# Side-chain replacements in an antibody Fv modelled against a CsgH-like protein

A glutamate on a β-strand was the most distinctive residue of the target site, surrounded in the starting complex by polar and hydrophobic side chains of the antibody heavy chain. The target was a CsgH-like domain-containing protein from Burkholderia, and the binder was an antibody Fv.

Target sequence: MVGIHDLNAYFDIAASAGGVNIVPHVQAAAPVDVSYSLRITKTGGAGSASLTRSGESRLAGGEDRPLATMRLSVDSGDICKATLVLHVNGEHAEYSVDCNPQRASN

Starting design: VH: QVQLVQSGAEVKKPGASVKVSCKASGYLFDDDSIHWVRQAPGQGLEWMGRILFDDGYTKYAPRLQDRVTMTRDTSTSTVYMELSSLRSEDTAVYYCARYGGFGLAYWGQGTTVTVSS VL: DVVMTQSPLSLPVTLGQPASISCKSSQSLRIGKDMQALNWFQQRPGQSPRRLIYEATIRDSGVPDRFSGSGSGTDFTLKISRVEAEDVGVYYCMQAYQFPWTFGQGTRLEIK

Predicted complex (target, then binder):
């Protein structure tokens, strides 16, 4: 039986011209139905923004699945946080990272 | 903007089957799913099940699992719900809805199914 | 199954006055630090349901800011700060925490 503790997730965050590409990945040891929500918040001198993407998917056993790719512009002083919530059979896990490439590298 | 357009009203006799279609006018991603919800006249809402668009994998409400079948056609971005062995209590408006934000973000216009002898 | 209980079931309101609808679940709907698997829908007479609030507190696109959601765990509230004539209809909460997904009984909002 695959539960939330048999899943792992991480973010692939790459700088791009004028911004950042954010790709969450989910790994599963066995076939499992997951639902997810990805939220990216950005706050800075000009104000704040929030982007969301969500979905339902079935992962194959041994799969590393890239979920939605999110793109946004960021300035050096912006605070960017990407949060992924996974839900499986009434269980959940939360994964977060700093998604401003200038801040993450420091 | 995604719109869900459903097939037209149906009148059926007890014991028959009905198949309702739900076509997305926009793009559906691999991680999209369509849920079905019904509403008997003057009553509340009942979740019937969902289908994953990518591979057609389904989950059904236990009360209906012996009678409901959901399928999809990826080439036309269309989902189908079939309910068999119809009874008068299956008279309802049947809605399709697209998953989003741990819930149902966009709803079709509904399809009235009337079961009468 | 998760049981969703709404109150009141009938809500007559004077135009321009606030309205409040309660929804209680038989178990926690928490799916993250600040996230709940709780939706609110509005169904105007003769129409499909329309989502107002998701994750208990987030207004869906195009929903007027007079609608707000609050609560966590098992207790949730939908508020309308100033009721307008177009708000007449039935309001439902729904949990999306575990299958089968379940709805509250509905709250009929009417102008008195």
């Amino acid at each position: 039986m695959v539960g939330i503790h048999d899943l792992n997730a991480y973010f692939d965050i790459a700088a791009s011209a004028g911004g950042v590409n954010i790709v969450p990945h989910v790994q599963a040891a066995a076939p499992v139905d997951v639902s997810y929500s990805l939220r990216i918040t950005k706050t800075g001198g000009a104000g704040s923004a929030s982007l969301t993407r969500s979905g339902e998917s079935r992962l194959a056993g041994g799969e590393d699945r890239p979920l939605a790719t999110m793109r946004l512009s960021v300035d050096s002083g912006d605070i960017c946080k990407a949060t992924l919530v996974l839900h499986v059979n009434g269980e959940h896990a939360e994964y977060s990272v700093d998604c401003n490439p200038q801040r993450a590298s420091n | 903007q995604v719109q869900l357009v459903q097939s037209g009203a149906e009148v059926k006799k007890p014991g028959a089957s009905v198949k309702v279609s739900c076509k997305a006018s926009g793009y559906l991603f691999d991680d999209d799913s369509i849920h079905w919800v019904r509403q008997a006249p003057g009553q509340g809402l009942e979740w019937m099940g969902r289908i994953l668009f990518d591979d057609g994998y389904t989950k059904y409400a236990p009360r209906l699992q012996d009678r409901v079948t959901m399928t999809r056609d990826t080439s036309t971005s269309t989902v189908y719900m079939e309910l068999s062995s119809l009874r008068s209590e299956d008279t309802a408006v049947y809605y399709c809805a697209r998953y989003g934000g741990f819930g149902l973000a966009y709803w079709g216009q509904g399809t009235t199914v009337t079961v009468s002898s | 199954d998760v049981v969703m209980t709404q109150s009141p079931l009938s809500l007559p309101v004077t135009l321009g006055q606030p309205a409040s609808i309660s929804c209680k679940s038989s178990q926690s709907l928490r799916i993250g630090k600040d996230m709940q698997a709780l939706n609110w829908f509005q169904q105007r007479p003769g129409q499909s349901p329309r989502r107002l609030i998701y994750e208990a507190t987030i207004r869906d696109s195009g929903v007027p800011d007079r609608f707000s959601g609050s609560g966590s765990g098992t207790d949730f509230t939908l508020k309308i700060s100033r009721v307008e004539a177009e708000d007449v209809g039935v309001y439902y909460c729904m949990q999306a925490y575990q299958f089968p997904w379940t709805f509250g009984q509905g709250t009929r909002l009417e102008i008195k």

Every structure and every effect reported here was computed rather than measured. Binder residues carry the prefix H: (heavy chain) or L: (light chain), and target residues have none. Numbering is sequential along each chain and follows no antibody scheme. Each mutant was built on, and compared with, the best design at that point, called the parent.

## 1. H:R50G

When H:R50G was introduced, predicted affinity fell sharply. In the parent, H:Arg50 of CDR-H2 formed salt bridges with target residues Asp33 and Glu56. The mutant could not be placed reliably on the target. Glycine probably left this acidic patch short of a countercharge, although it may also have loosened the antibody's own structure.

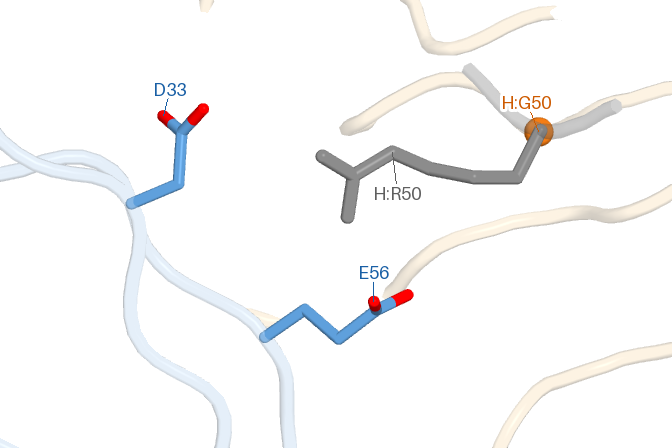
H:R50G is shown with the old side chain in gray, the new residue in orange, and target Asp33 and Glu56 in blue. These views use one predicted model apiece and draw its polar contacts as dashes; only those that persist from model to model count as bonds in the text.

## 2. L:G32A

Mutant L:G32A was predicted to be affinity-preserving, and the parent was kept. L:Gly32 of CDR-L1 only grazed His92 and Glu94, whereas the alanine methyl group rested against Val85. Elsewhere, H:Asp54 gained a salt bridge to Arg65, and L:Lys33 lost its backbone hydrogen bond to Glu94. These changes may have offset one another.

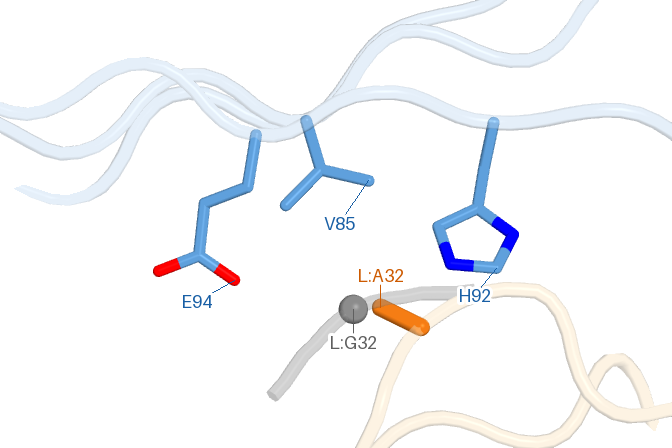
L:G32A is shown beside target Val85, His92 and Glu94.

## 3. H:D55S and L:Y97H

H:D55S and L:Y97H were tried together; modelled binding rose, and this mutant became the parent. In CDR-H2, H:Ser55 made only marginal contact with Arg58, as the aspartate had. In CDR-L3, L:His97 kept the tyrosine's backbone hydrogen bond to His87 and still engaged Gly90, but no longer packed against His87. L:Gln98 gained contact with Asn89, while H:Lys59 lost its salt bridge to Asp33. The contacts did not clearly explain the gain, and neither replacement could be credited alone.

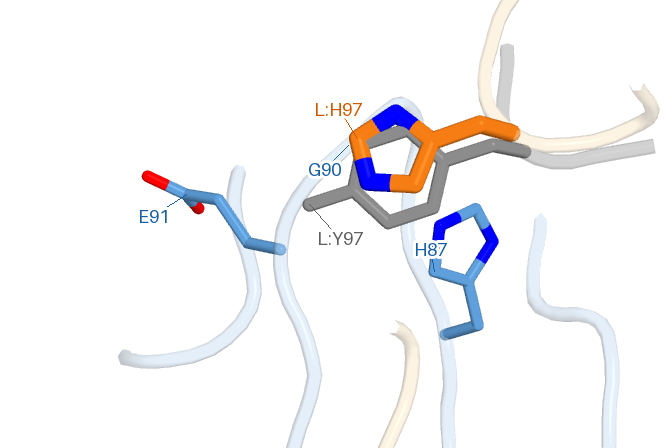
L:Y97H is shown with target His87, Gly90 and Glu91.

## 4. H:D31E and L:G32P

With H:D31E and L:G32P in the binder, computed affinity dropped steeply. H:Asp31 of CDR-H1 had formed a hydrogen bond to Tyr36, a salt bridge to Arg53 and a main-chain hydrogen bond with Glu56, while L:Gly32 had scarcely met the target. No dependable complex emerged for the mutant. The longer glutamate may have misplaced the carboxylate, or proline may have distorted CDR-L1.

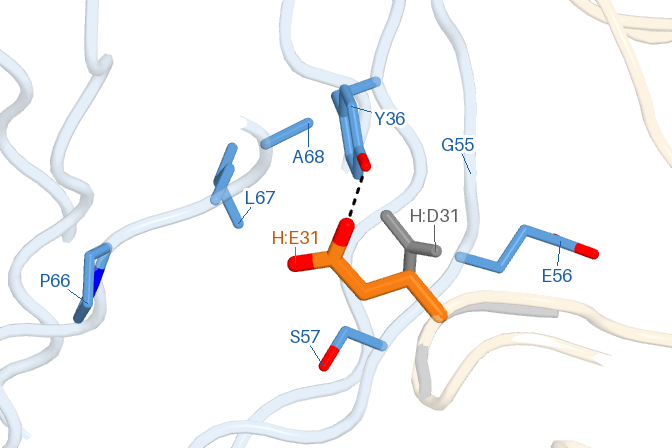
H:D31E is shown among target residues including Tyr36, Gly55, Glu56 and Ser57.

## 5. L:F99Y

Mutant L:F99Y was predicted to be affinity-enhancing and was carried forward. This CDR-L3 position made a backbone hydrogen bond to Asn89 with either ring. H:Asp31 gained packing against Gly55 and H:Phe102 against Val85, while H:Arg50 lost its salt bridge to Glu56. The added hydroxyl showed no direct target contact in this complex, so the benefit may have come from a small resettling of the interface.

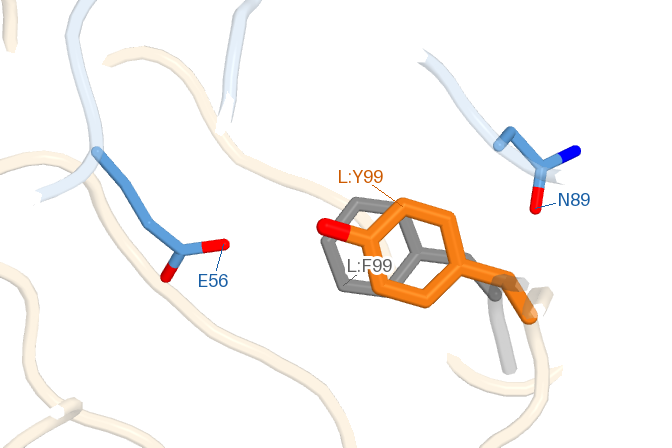
L:F99Y is shown with target Glu56 and Asn89.

## 6. H:D31I

H:D31I was tried; modelled binding fell by a wide margin. H:Asp31 had engaged Tyr36, Arg53, Gly55 and Glu56, but isoleucine held no stable contact with the target. Its hydrocarbon side chain could neither accept a hydrogen bond nor pair with Arg53, which suggested a need for polar, probably acidic, chemistry here.

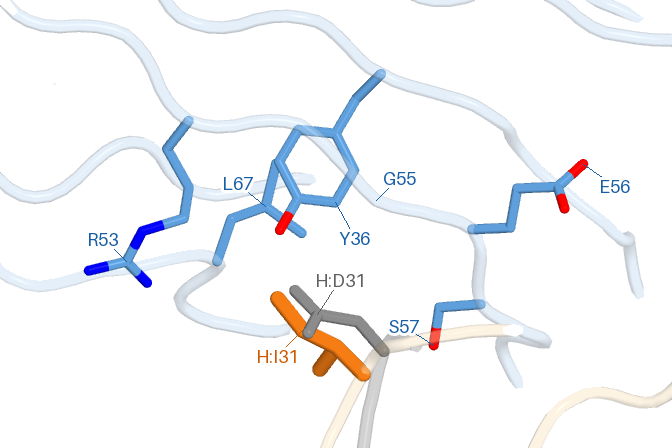
H:D31I is shown near target residues including Tyr36, Arg53, Gly55 and Glu56.

## 7. H:Y99K and L:R30T

When H:Y99K and L:R30T were introduced, expected affinity declined greatly. H:Tyr99 of CDR-H3 had lain across Ser54, Gly55 and Glu56, and L:Arg30 of CDR-L1 had made a backbone hydrogen bond to His92. The mutant's binding geometry was uncertain. A flat ring suits the exposed backbone around a glycine better than a flexible lysine does, but the light-chain replacement may also have contributed.

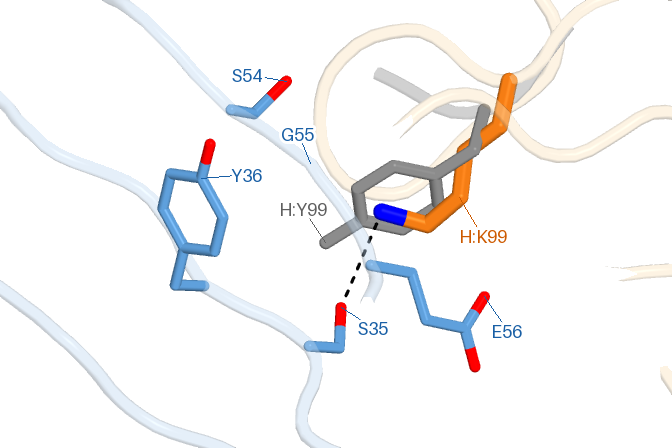
H:Y99K is shown with target Ser35, Tyr36, Ser54, Gly55 and Glu56.

## 8. H:L52K and L:M35E

The mutant carrying H:L52K and L:M35E was predicted to be strongly affinity-lowering. H:Leu52 of CDR-H2 had nestled against Asp33, Glu56, Ser57 and Arg58, and L:Met35 of CDR-L1 against Val85. No trustworthy arrangement was obtained for the mutant. Both replacements put a charge at a packing position, where shedding water was probably costly, and their effects could not be separated.

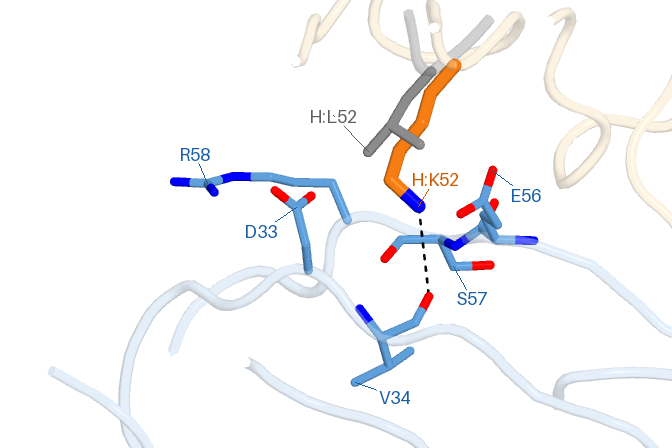
H:L52K is shown with target Asp33, Val34, Glu56, Ser57 and Arg58.

## 9. H:D54E

H:D54E was tried; computed binding improved, and the mutant became the parent. H:Asp54 of CDR-H2 had formed a hydrogen bond to Ser57 and a salt bridge to Arg65, yet glutamate merely brushed Ser57. The local contacts therefore did not explain the result. Farther away, H:Phe102 gained packing against His92, L:Ile31 against Val85 and L:Ile58 against Arg39, while L:Ile31 and L:His97 released His87. The gain may have reflected this shift in how the Fv sat.

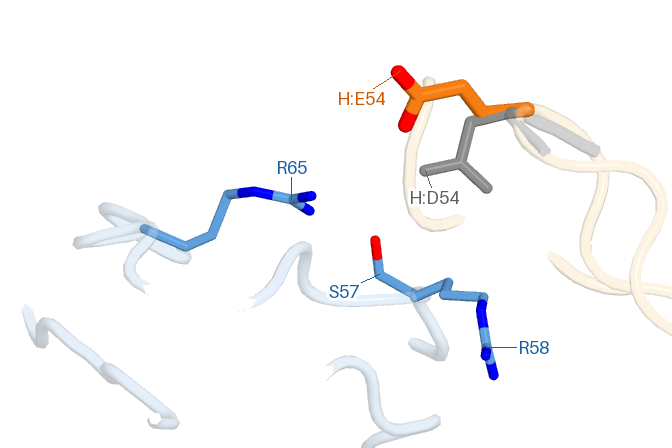
H:D54E is shown beside target Ser57, Arg58 and Arg65.

## 10. H:G101E

When H:G101E was placed in CDR-H3, predicted affinity fell. Glutamate kept the glycine's backbone hydrogen bond to Ser54 and added packing against Thr52, so no lost contact accounted for the decline. Partial burial of the charge or reduced backbone freedom may have outweighed the added packing.

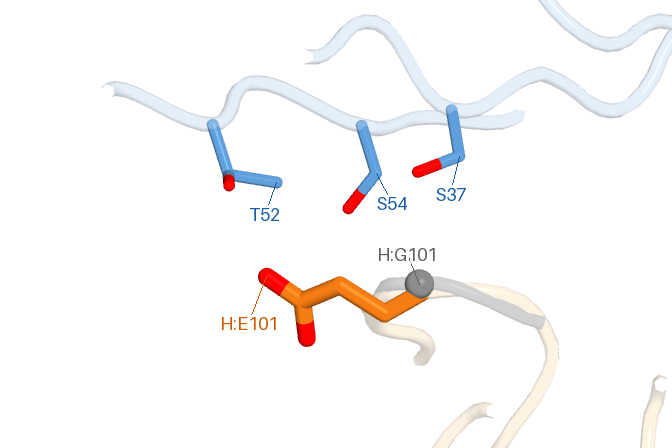
H:G101E is shown with target Ser37, Thr52 and Ser54.

## 11. L:I31L

Mutant L:I31L was computed to be affinity-lowering. L:Ile31 of CDR-L1 had packed against Val85 and His92, whereas leucine met His87 and His92. The backbone hydrogen bond of L:His97 moved from His92 to His87, H:Phe102 lost His92, and L:Ile58 lost Arg39. Because the two side chains are isomers, the result pointed to shape, with β-branched isoleucine apparently fitting Val85 better.

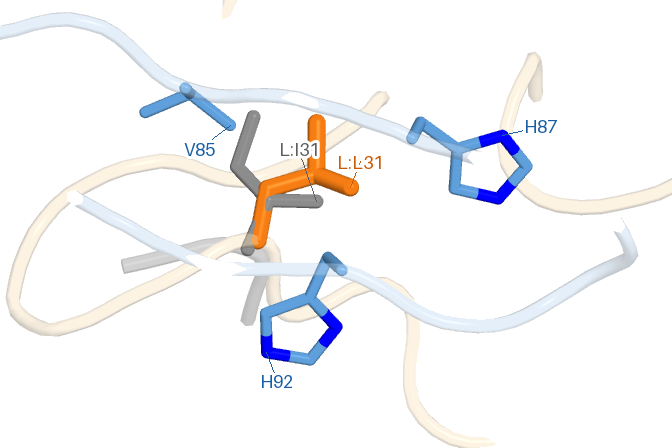
L:I31L is shown against target Val85, His87 and His92.

## 12. L:I31M

L:I31M was tried; modelled binding dropped. Like leucine, methionine exchanged Val85 for His87 while retaining His92, and the same losses followed at L:His97, H:Phe102 and L:Ile58. A flexible, unbranched chain thus seemed no substitute for isoleucine, despite being hydrophobic.

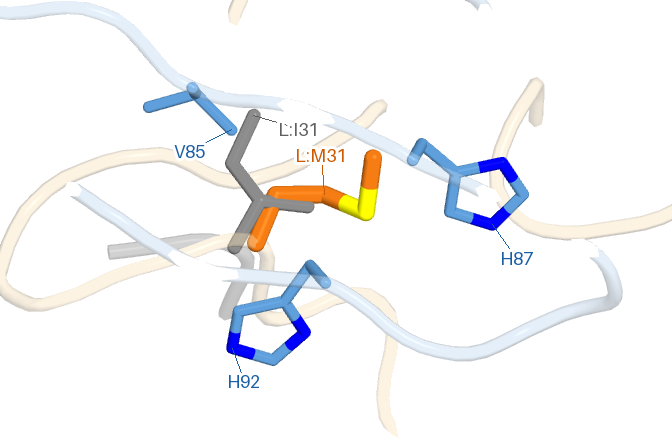
L:I31M is shown with target Val85, His87 and His92.

## 13. H:Y57L

With H:Y57L in CDR-H2, expected affinity fell sharply. Tyrosine and leucine both lay against Arg58, but only an aromatic ring can offer arginine a cation–π interaction, a plausible source of the difference. H:Asp31 also lost its salt bridge to Arg53, and H:Leu52 its contact with Asp33. New hydrogen bonds elsewhere, including one from H:Asp31 to Ser57, apparently did not compensate.

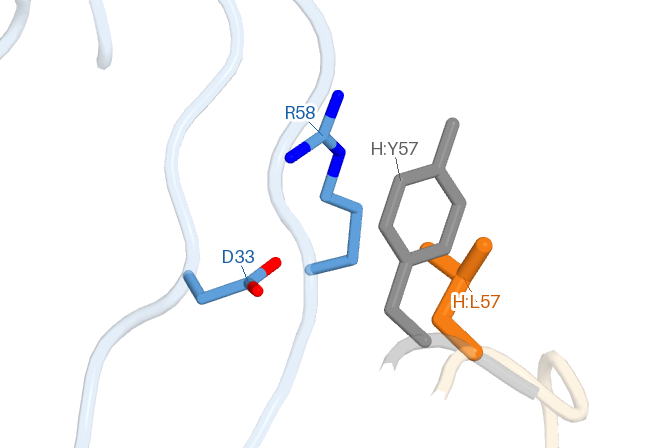
H:Y57L is shown beside target Asp33 and Arg58.

## 14. H:F102P and L:H97Y

The mutant combining H:F102P with the reversion L:H97Y was predicted to be affinity-lowering. H:Phe102 of CDR-H3 had covered Ser35, Tyr36, Ser37, Val85, His87 and His92, whereas proline hardly reached Ser37. H:Tyr99 also lost its hydrogen bond to the Tyr36 backbone. L:Tyr97 reproduced the histidine's contacts with His92. Loss of the phenyl ring was therefore the likelier cause, although it was not tested alone.

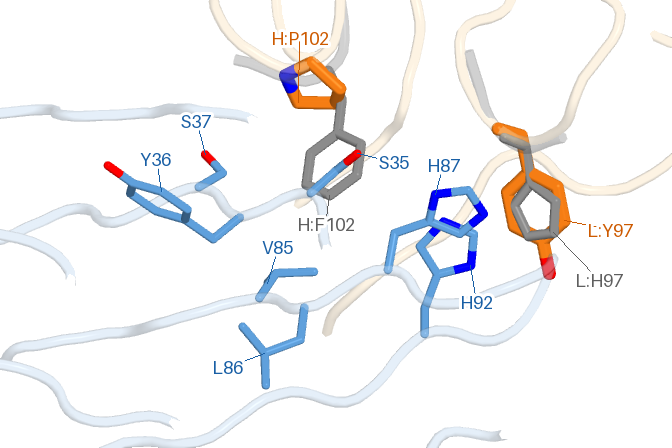
H:F102P and L:H97Y are shown with target residues including Ser37, Val85, His87 and His92.

## 15. H:H35R and H:R50N

H:H35R and H:R50N were tried together; computed binding weakened greatly. H:His35 of CDR-H1 had formed a hydrogen bond to Glu56, and H:Arg50 a salt bridge to Asp33. The mutant had no well-defined position on the target. Arginine may have been too bulky for the histidine's place, and asparagine too short and uncharged to serve Asp33.

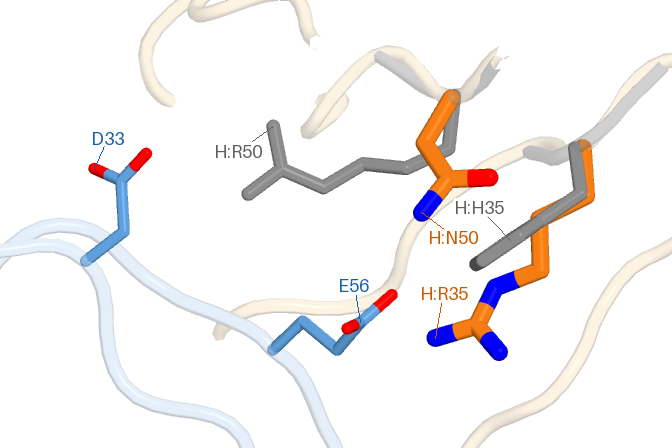
H:H35R and H:R50N are shown laid onto the parent's pose, near target Asp33 and Glu56.

## 16. L:I31Y

When L:I31Y was introduced, predicted affinity dropped steeply. Tyrosine retained the isoleucine's contact with Val85 but traded His92 for His87, so touching Val85 was evidently not sufficient. H:Phe102 lost His92, and hydrogen bonds from H:Tyr99 to the Tyr36 backbone and from L:Glu55 to Ser37 disappeared. The large ring probably displaced neighboring parts of the interface.

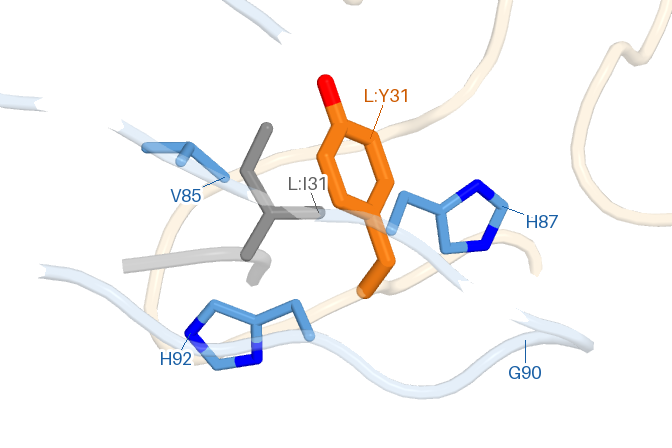
L:I31Y is shown with target Val85, His87, Gly90 and His92.

## 17. L:G32H

Mutant L:G32H was modelled as strongly affinity-lowering. L:Gly32 had only skimmed Glu94, whereas histidine formed a hydrogen bond to it and packed against Val85, His92 and Glu94. In the heavy chain, however, H:Leu52 lost Asp33, H:Phe102 lost Val85, and H:Tyr99 lost its bond to the Tyr36 backbone. Since alanine had been tolerated in an earlier parent, the larger ring may have gained local contacts by levering the heavy chain out of place.

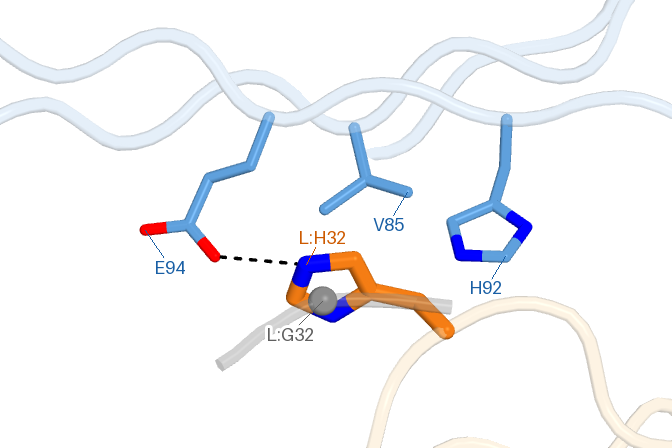
L:G32H is shown beside target Val85, His92 and Glu94.

## Final design and preferences of the target

The best design was mutant 9, which carried H:D54E, H:D55S, L:Y97H and L:F99Y. It was predicted to bind far better than the starting design, and its interface was modelled with confidence.

Final sequence: VH: QVQLVQSGAEVKKPGASVKVSCKASGYLFDDDSIHWVRQAPGQGLEWMGRILFESGYTKYAPRLQDRVTMTRDTSTSTVYMELSSLRSEDTAVYYCARYGGFGLAYWGQGTTVTVSS VL: DVVMTQSPLSLPVTLGQPASISCKSSQSLRIGKDMQALNWFQQRPGQSPRRLIYEATIRDSGVPDRFSGSGSGTDFTLKISRVEAEDVGVYYCMQAHQYPWTFGQGTRLEIK

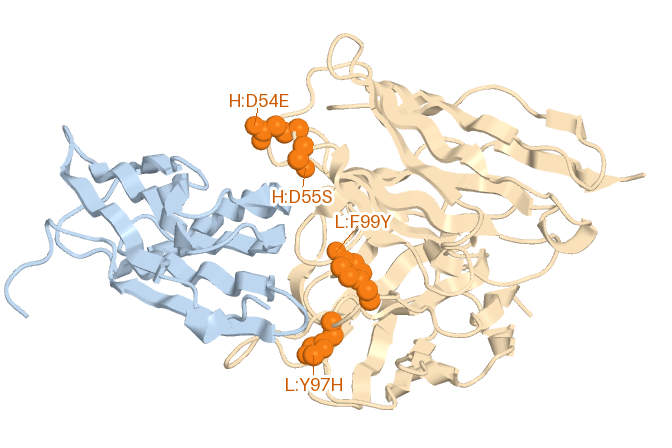
The final complex is shown with the target in pale blue, the binder in pale orange, and side chains that differ from the start as orange spheres.

The predictions favored complementary polar partners for the target's charged residues: aspartate at H:31 for Arg53 and nearby Tyr36, and arginine at H:50 for Asp33. In the final complex, Glu56 accepted hydrogen bonds from H:Ser33, H:His35 and L:Tyr99, which may explain the preference for tyrosine over phenylalanine at L:99. Glutamate was preferred to aspartate at H:54, while H:Ser55 and L:His97 were supported only as a pair.

For packing, the predictions favored an aromatic ring at H:57 against Arg58, isoleucine at L:31 against Val85 and His92, and glycine at H:101. Evidence for keeping H:Leu52, L:Met35 and the rings of H:Tyr99 and H:Phe102 came from their contacts and from double mutants, and was less direct.

The predictions disfavored new charges at packing positions, removal of the charges at H:31 and H:50, and bulky rings at L:31 or L:32. Added local contacts were a poor guide to modelled affinity when they came at the expense of the fit across the rest of the interface.